How does a protein hold on to a surface where charge and grease sit side by side? Our site mixes aspartates and arginines, which are costly to strip of water, with leucines and aromatic rings, which gain from being covered. The target is a WYL domain-containing protein from an Armatimonadota bacterium, possibly just one domain of it, and the binder is a nanobody.

Here is the target: MDFEKLDRELDKGKKIAVTYEYPSTIRDKATGSIYRQRTDELLDVAPERKRLFVRYKGKTPIWIEAYEVIRIEGMESKS

And here is the starting nanobody: QVQLQESGGGLVQAGGSLRLSCAGSGRPLSKFMVAWFRQAPGKEREFVSSIRPSGGNKVYRDSVKGRFTIARDNAANAVYLQMNSLKPEDTAVYYCAAISRTEPEIYWGQGTQVTVSS

In silico complex, binder last:
């Protein structure tokens, strides 16, 4: 994961989406898995801690670990 | 340790404006991301806005975009939330929070009440 690139992109005002694994207490009927995926907006990074701070929609933002990340992509802007 | 104190809340009519202040002490807020949250009675606390230490990335919940503006004043060790075109659904206790890259903790203020009457 290139934290320096993410930090520069955020400083430019880019909106970045992070898809990551999230443990659930409710088993997913389609997959049978107790791990689910979420996609949330990236708010900040902590490179030395290997963590990302994401806007946890409808709740308090959280730190997630970099190894929980599945993909990172720019959020499209409909200018 | 950083201590946060919100101020600027009050009673205002719909369509009015308020400016909330988040004053920091103990440590410079310039080293923190600062975020505003709100909590209405019987509801969960929800994200409103955030500003990175650099000031280069500001984030807003969709329902306040274009009406609320977050700003940082490092000389005053404070962050502000300018709230325009207020609606009754904006009624809540507003909290500021400080988030550091080097610590897992989120530091919370005590909250300031905002009441928007119709």
């Amino acid at each position: 994961m290139d934290f320096e690139k993410l930090d520069r992109e955020l400083d430019k005002g880019k909106k970045i989406a992070v898809t990551y694994e999230y443990p659930s207490t409710i088993r997913d009927k389609a997959t049978g898995s107790i791990y689910r995926q979420r996609t949330d907006e990236l708010l900040d990074v902590a490179p030395e801690r290997k963590r990302l701070f994401v806007r946890y929609k409808g709740k308090t933002p959280i730190w997630i670990e970099a190894y929980e990340v599945i993909r990172i992509e720019g959020m499209e802007s409909k200018s | 340790q950083v201590q946060l104190q919100e101020s600027g809340g009050g009673l205002v009519q719909a369509g009015g404006s308020l400016r909330l202040s988040c004053a920091g002490s103990g440590r410079p807020l310039s080293k923190f991301m600062v975020a505003w949250f709100r909590q209405a009675p019987g509801k969960e606390r929800e994200f409103v806005s955030s500003i990175r230490p650099s000031g280069g990335n500001k984030v807003y919940r969709d329902s306040v975009k274009g009406r609320f503006t977050i700003a940082r004043d490092n000389a005053a060790n404070a962050v502000y939330l300018q709230m325009n075109s207020l609606k009754p659904e904006d009624t809540a206790v507003y909290y500021c929070a400080a988030i550091s890259r080097t610590e897992p903790e989120i530091y919370w203020g005590q909250g300031t009440q905002v009441t928007v009457s119709s």

Numbering runs sequentially along each chain, not by an antibody scheme. Every structure and every shift in binding comes from computation, and none has been confirmed by measurement. Each candidate is made from the best design so far, which we call the template, and substitutions are always in the binder.

## Candidate 1: R52L + T102G

The R52L + T102G variant is predicted to bind far less strongly than the template. In the template, R52 in CDR2 forms salt bridges with the target's D7, D11 and D44, while T102 in CDR3 only grazes the target's R49. The variant has no reliable modelled pose. Putting leucine among those acids is the likelier cause, though glycine could also loosen CDR3. We keep the starting design.

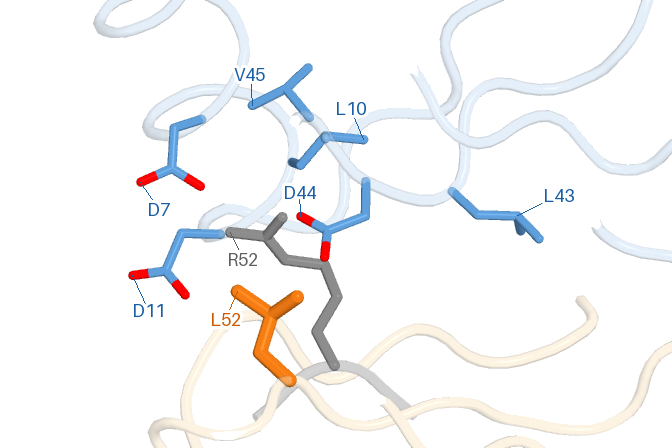
R52L near the target's D7, D11 and D44, with the old side chain gray, the new one orange and target residues blue. Here and below, any dashes link polar atoms that lie close in one sampled model; only those that persist from model to model count as bonds in the text.

## Candidate 2: M33I + R52Y

Against this target, M33I + R52Y is a much worse predicted binder than the template. M33 in CDR1 normally rests against the target's L43, D44 and F53, and tyrosine cannot supply R52's charge. Again the complex cannot be placed with confidence, and we cannot divide the blame. Neither substitution is kept.

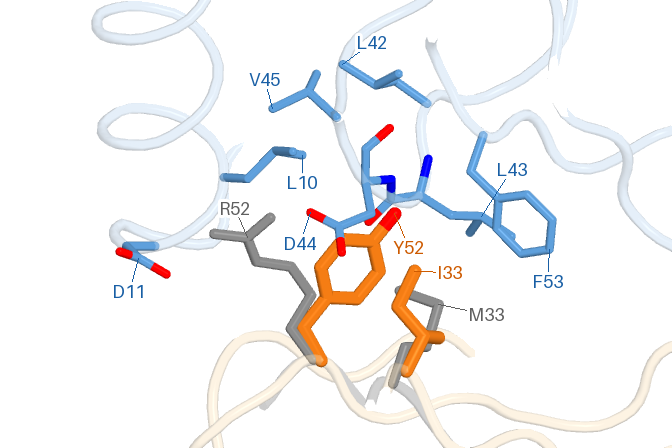
R52Y and M33I, laid onto the earlier design's pose, near the target's D11, L43, D44 and F53.

## Candidate 3: P104L

P104L yields a binder expected to grip far more firmly than the template. Proline in CDR3 hardly reaches the target's R49 and W63, whereas leucine packs against both and against R51. The binder's T102 also gains a backbone hydrogen bond to R49. Leucine plausibly suits the nonpolar surface of a tryptophan ring and arginine stems. This becomes the template.

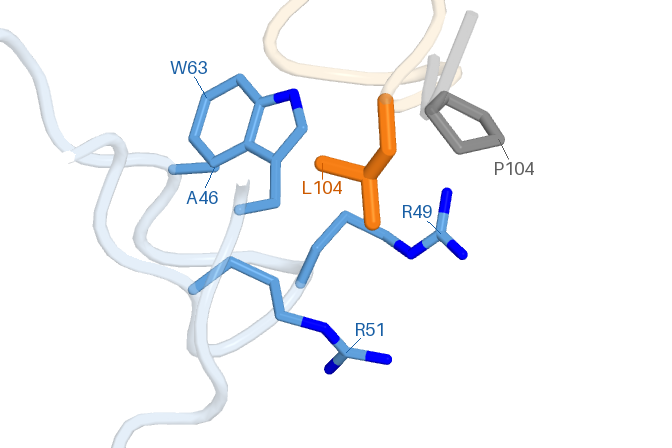
P104L beside the target's R49, R51 and W63.

## Candidate 4: R52H + E103T

Relative to the template, R52H + E103T is predicted to favor complex formation. Histidine gives up the salt bridges but hydrogen-bonds to the target's D7 and still touches L10, while the binder's P53 and S54 settle against D44 and D11. Position 103 only skims R49, before and after. A compact polar ring may let CDR2 sit closer, but neither substitution is tested alone. Both carry forward.

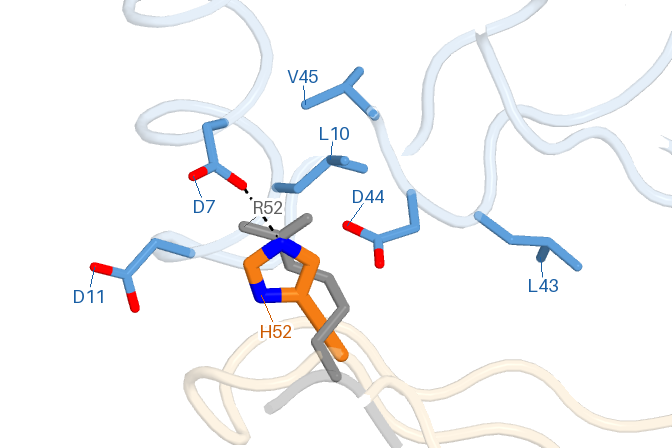
R52H among the target's D7, L10, D11 and D44.

## Candidate 5: M33V + V59H

The predicted bottom line on M33V + V59H is poorer binding. The shorter valine at 33 keeps the target's D44 but loses L43 and F53. Histidine at 59, in CDR2, keeps E41 and L43 but loses R55. Thinner packing may explain the decline, and the template stays.

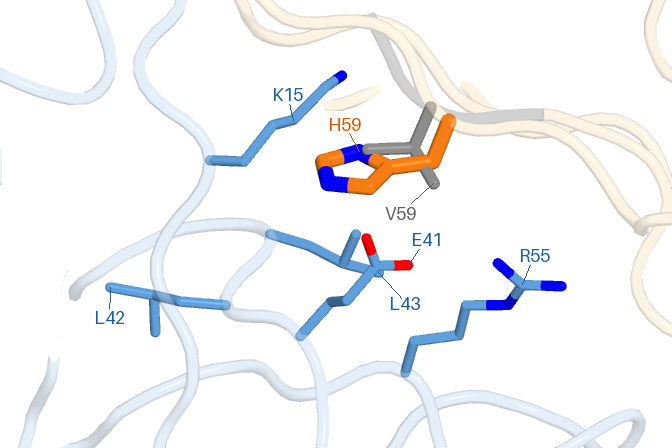
V59H near the target's E41, L43 and R55.

## Candidate 6: T102E

In the model, the T102E variant seems to bind about as strongly as the template. Both residues hydrogen-bond to the target's R49 through their backbone, and glutamate adds no salt bridge, so the side chain appears to contribute little. We keep threonine.

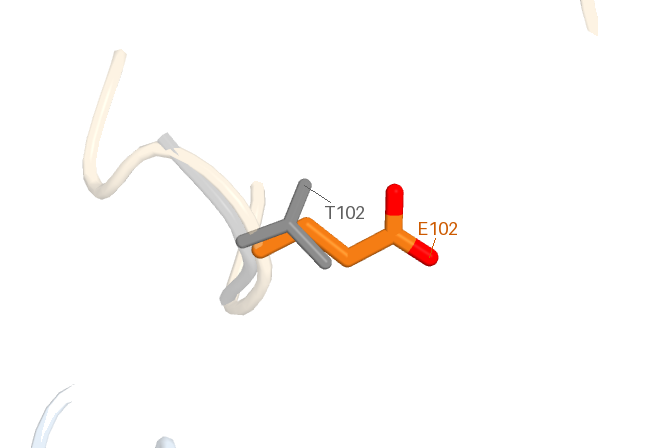
T102E, with no target residue close enough to be drawn.

## Candidate 7: H52L + G56P

H52L + G56P comes out as a worse predicted binder than the template. Leucine packs against the target's L10 and D44 but forfeits the hydrogen bond to D7. Proline, like glycine, makes only glancing contact, yet it restricts the CDR2 backbone. Either could hurt, and we keep neither.

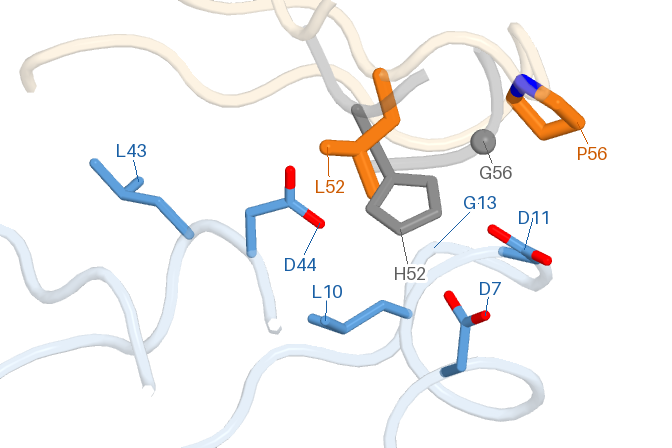
H52L and G56P near the target's D7, L10, D11 and G13.

## Candidate 8: N57L + I106F

N57L + I106F gives a binder computed to grip more firmly than the template. At 57 in CDR2, leucine loses asparagine's hydrogen bond to the target's K14 backbone, retains the main-chain bond and packing with L10, and adds G13. At 106 in CDR3, phenylalanine lies against F53 and T60, which isoleucine only brushes in the template. Both plausibly bury more nonpolar surface, and the pair enters the template with the credit undivided.

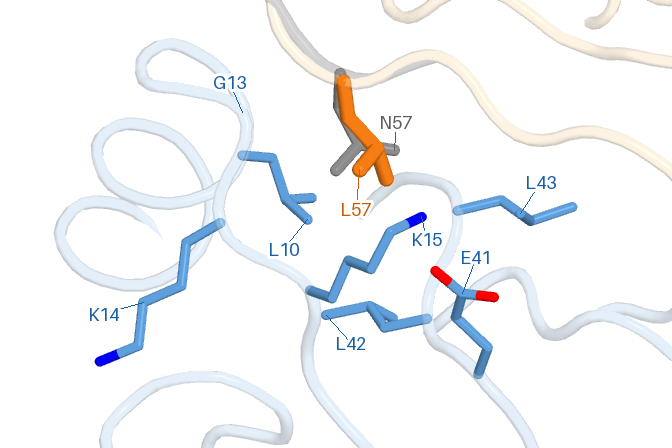
N57L beside the target's L10, G13 and K14.

## Candidate 9: T103S

Relative to the template, T103S is predicted to leave complex formation essentially unaffected. Both side chains sit at the fringe of the target's R49, so the missing methyl group probably has little to do. Threonine stays.

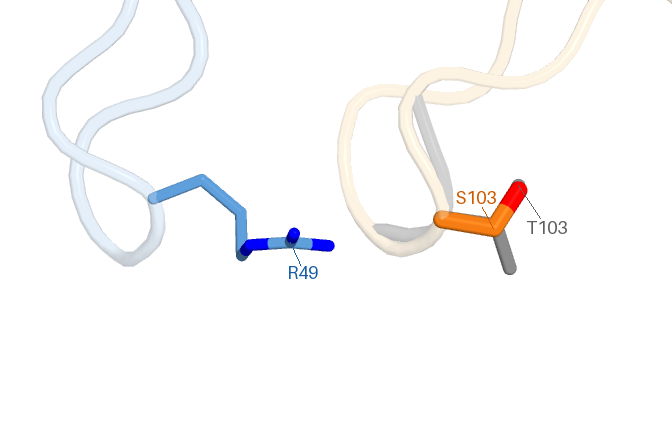
T103S near the target's R49.

## Candidate 10: G56Q + L57F

For G56Q + L57F, the computed bottom line is poorer binding. Glutamine remains peripheral. Phenylalanine spreads onto the target's K14, K15 and L43, but its main-chain bond to L10 disappears, as does the bond from the binder's S54 to D11. The larger ring may displace the loop. We discard the pair.

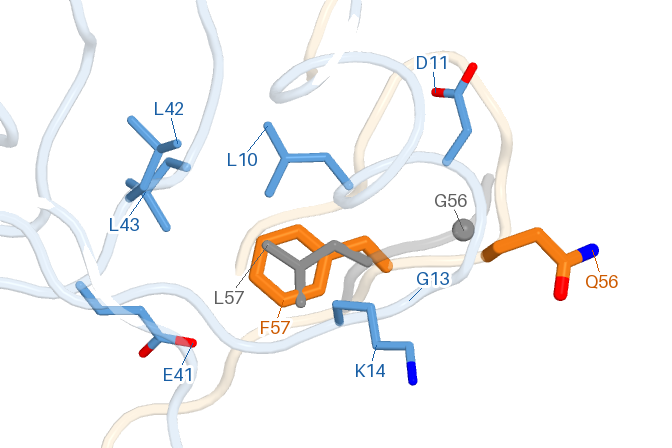
L57F and G56Q near the target's L10, G13, K14 and L43.

## Candidate 11: R101L

The R101L variant is predicted to bind far less strongly than the template. R101 in CDR3 forms salt bridges with the target's D7 and D44, hydrogen-bonds to the V45 backbone and packs against V45 and A46. Leucine offers none of that polar chemistry, and no dependable pose emerges. Since this substitution stands alone, we can infer that the arginine is an anchor, and we keep it.

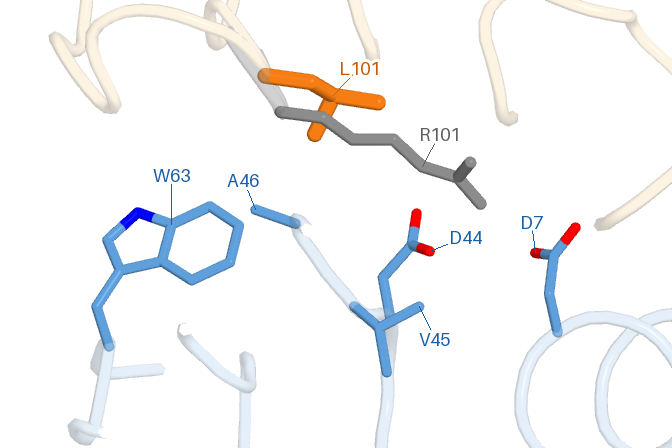
R101L near the target's D7, D44, V45 and A46.

## Candidate 12: S54T

Toward the target, S54T is about as good a predicted binder as the template. Threonine preserves serine's hydroxyl, and with it the hydrogen bond and packing against the target's D11. The extra methyl seems merely tolerated, so serine remains.

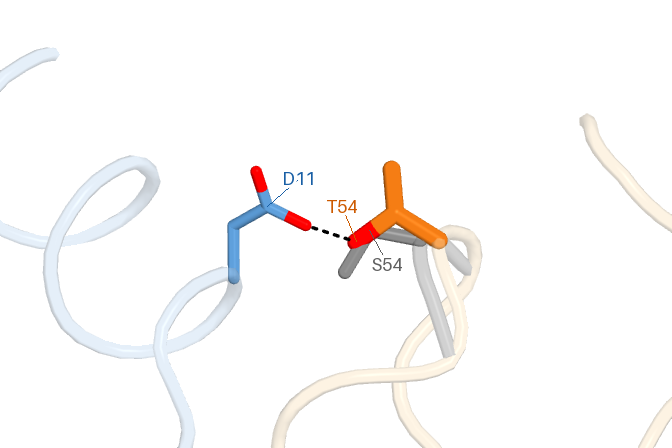
S54T beside the target's D11.

## Candidate 13: S54H + L104Y

S54H + L104Y yields a binder expected to grip less firmly than the template. Histidine touches the target's D11 without hydrogen-bonding to it. Tyrosine keeps leucine's contacts, but the binder's T102 loses its backbone bond to R49, perhaps because the ring nudges CDR3. Either loss could matter, and the template is unchanged.

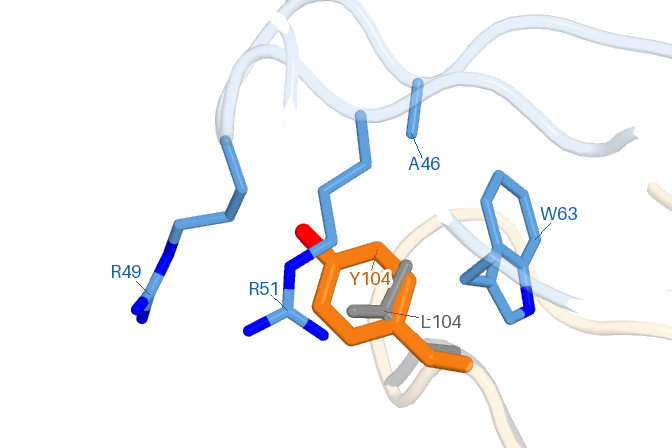
L104Y beside the target's R49, R51 and W63.

## Candidate 14: R101Y + T102S

Relative to the template, R101Y + T102S is predicted to strongly disfavor complex formation, and no trustworthy pose is found. Tyrosine cannot make salt bridges to the target's D7 and D44. Position 102 has already tolerated glutamate, so suspicion falls mainly on the lost arginine. Neither substitution is adopted.

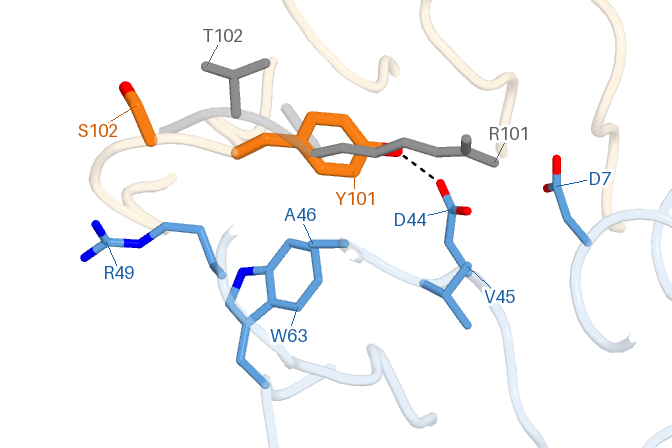
R101Y and T102S near the target's D7, D44 and R49.

## Candidate 15: S50F

The modelled bottom line on S50F is much the same binding. Serine in CDR2 scarcely meets the target's L43, while phenylalanine packs against L43 and F53. However, the binder's M33 slips from L43 toward W63, and H52 trades its bond to D7 for one to D44. Gains and losses may cancel, and we keep serine.

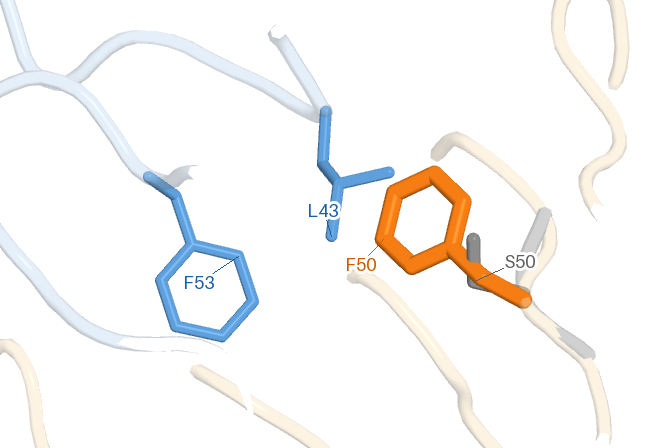
S50F beside the target's L43 and F53.

## Candidate 16: F106Y

The F106Y variant seems, by prediction, to bind about as strongly as the template. The ring still covers the target's F53 and T60, and the hydroxyl adds a hydrogen bond to the P61 backbone. That bond may only repay the cost of leaving water. Phenylalanine stays.

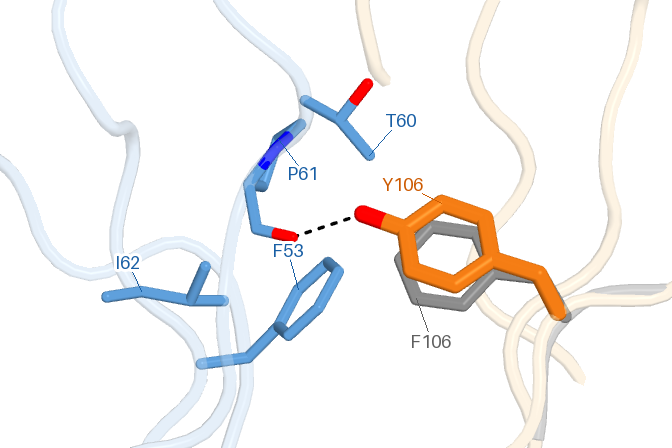
F106Y near the target's F53, T60 and P61.

## Candidate 17: L57F

On its own, L57F is a far worse predicted binder than the template. The ring again reaches the target's K15 and L43 at the expense of the main-chain bond to L10, and the binder's K65 now approaches the like-charged K15. Phenylalanine appears too bulky here, although the contacts do not show why the penalty is milder alongside G56Q. We keep leucine.

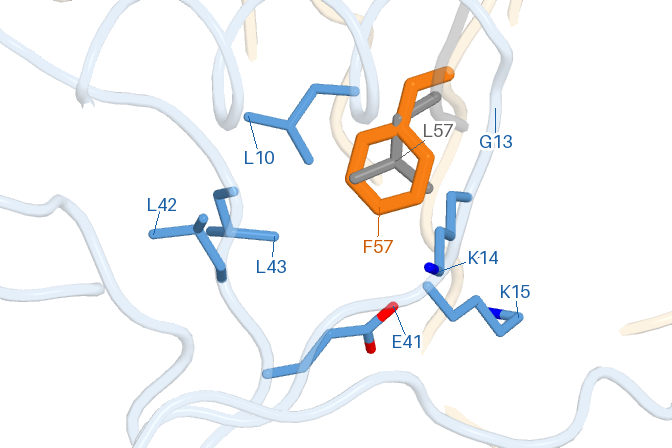
L57F near the target's L10, G13, K15 and L43.

## Candidate 18: R101L + L104Y

R101L + L104Y produces a binder computed to grip far less firmly than the template, with no credible pose. R101L alone does the same, presumably by abandoning the target's D7 and D44, so we learn little about tyrosine beyond its failure to compensate. The template stands.

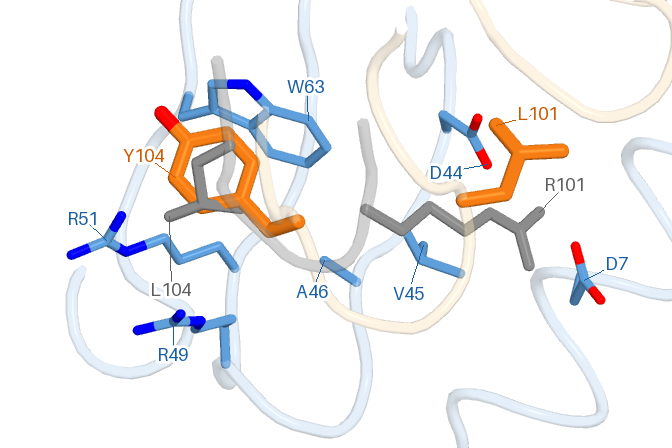
R101L and L104Y near the target's D7, D44, R49 and W63.

## Candidate 19: S54V + L57A

Relative to the template, S54V + L57A is predicted to disfavor complex formation. Valine resembles the tolerated threonine in shape but cannot hydrogen-bond to the target's D11. Alanine gives up the main-chain bond to L10 and nearly all packing against L10 and G13. Both losses are plausible causes, and neither substitution is kept.

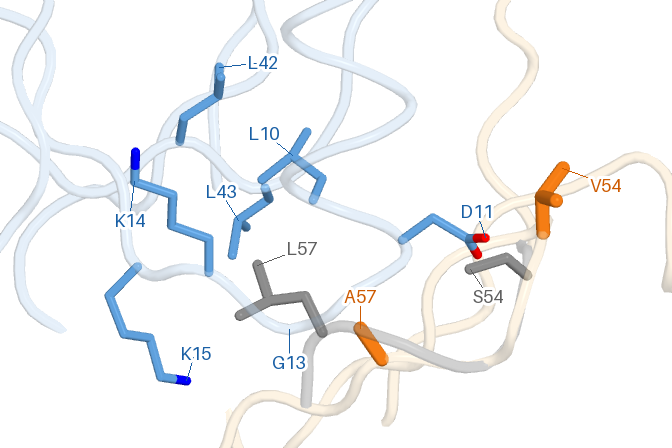
L57A and S54V near the target's L10, D11 and G13.

## What this target asks of a binder

Our best design is candidate 8, carrying R52H + N57L + E103T + P104L + I106F. It has a confidently modelled interface and is predicted to bind far better than the start.

Here is its sequence: QVQLQESGGGLVQAGGSLRLSCAGSGRPLSKFMVAWFRQAPGKEREFVSSIHPSGGLKVYRDSVKGRFTIARDNAANAVYLQMNSLKPEDTAVYYCAAISRTTLEFYWGQGTQVTVSS

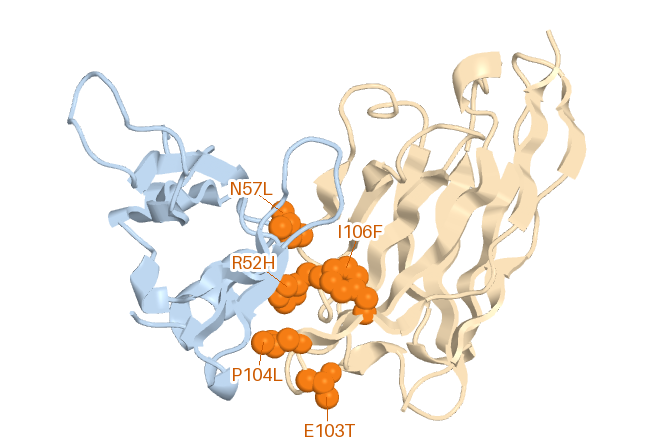
The final complex, with the target pale blue, the binder pale orange and side chains that differ from the start as orange spheres.

For the target's acidic patch, the predictions favor arginine at binder position 101, bridging D7 and D44, a compact hydrogen-bonding histidine at 52, and serine or threonine at 54 facing D11.

Around that patch, they favor nonpolar side chains of the right size: leucine at 104 against R49, R51 and W63, leucine at 57 against L10 and G13, and phenylalanine or tyrosine at 106 over F53 and T60. The binder's M33, V59 and I99 extend this packing, with framework F37 and F47 alongside, though none is tested individually. Positions 102 and 103 look more permissive.

The predictions argue most clearly against replacing R101 or putting phenylalanine at 57. More tentatively, because those substitutions come in pairs, they discourage leucine or tyrosine at 52 and losing the hydroxyl at 54. Added contacts, in these models, pay off best when the neighboring polar bonds survive.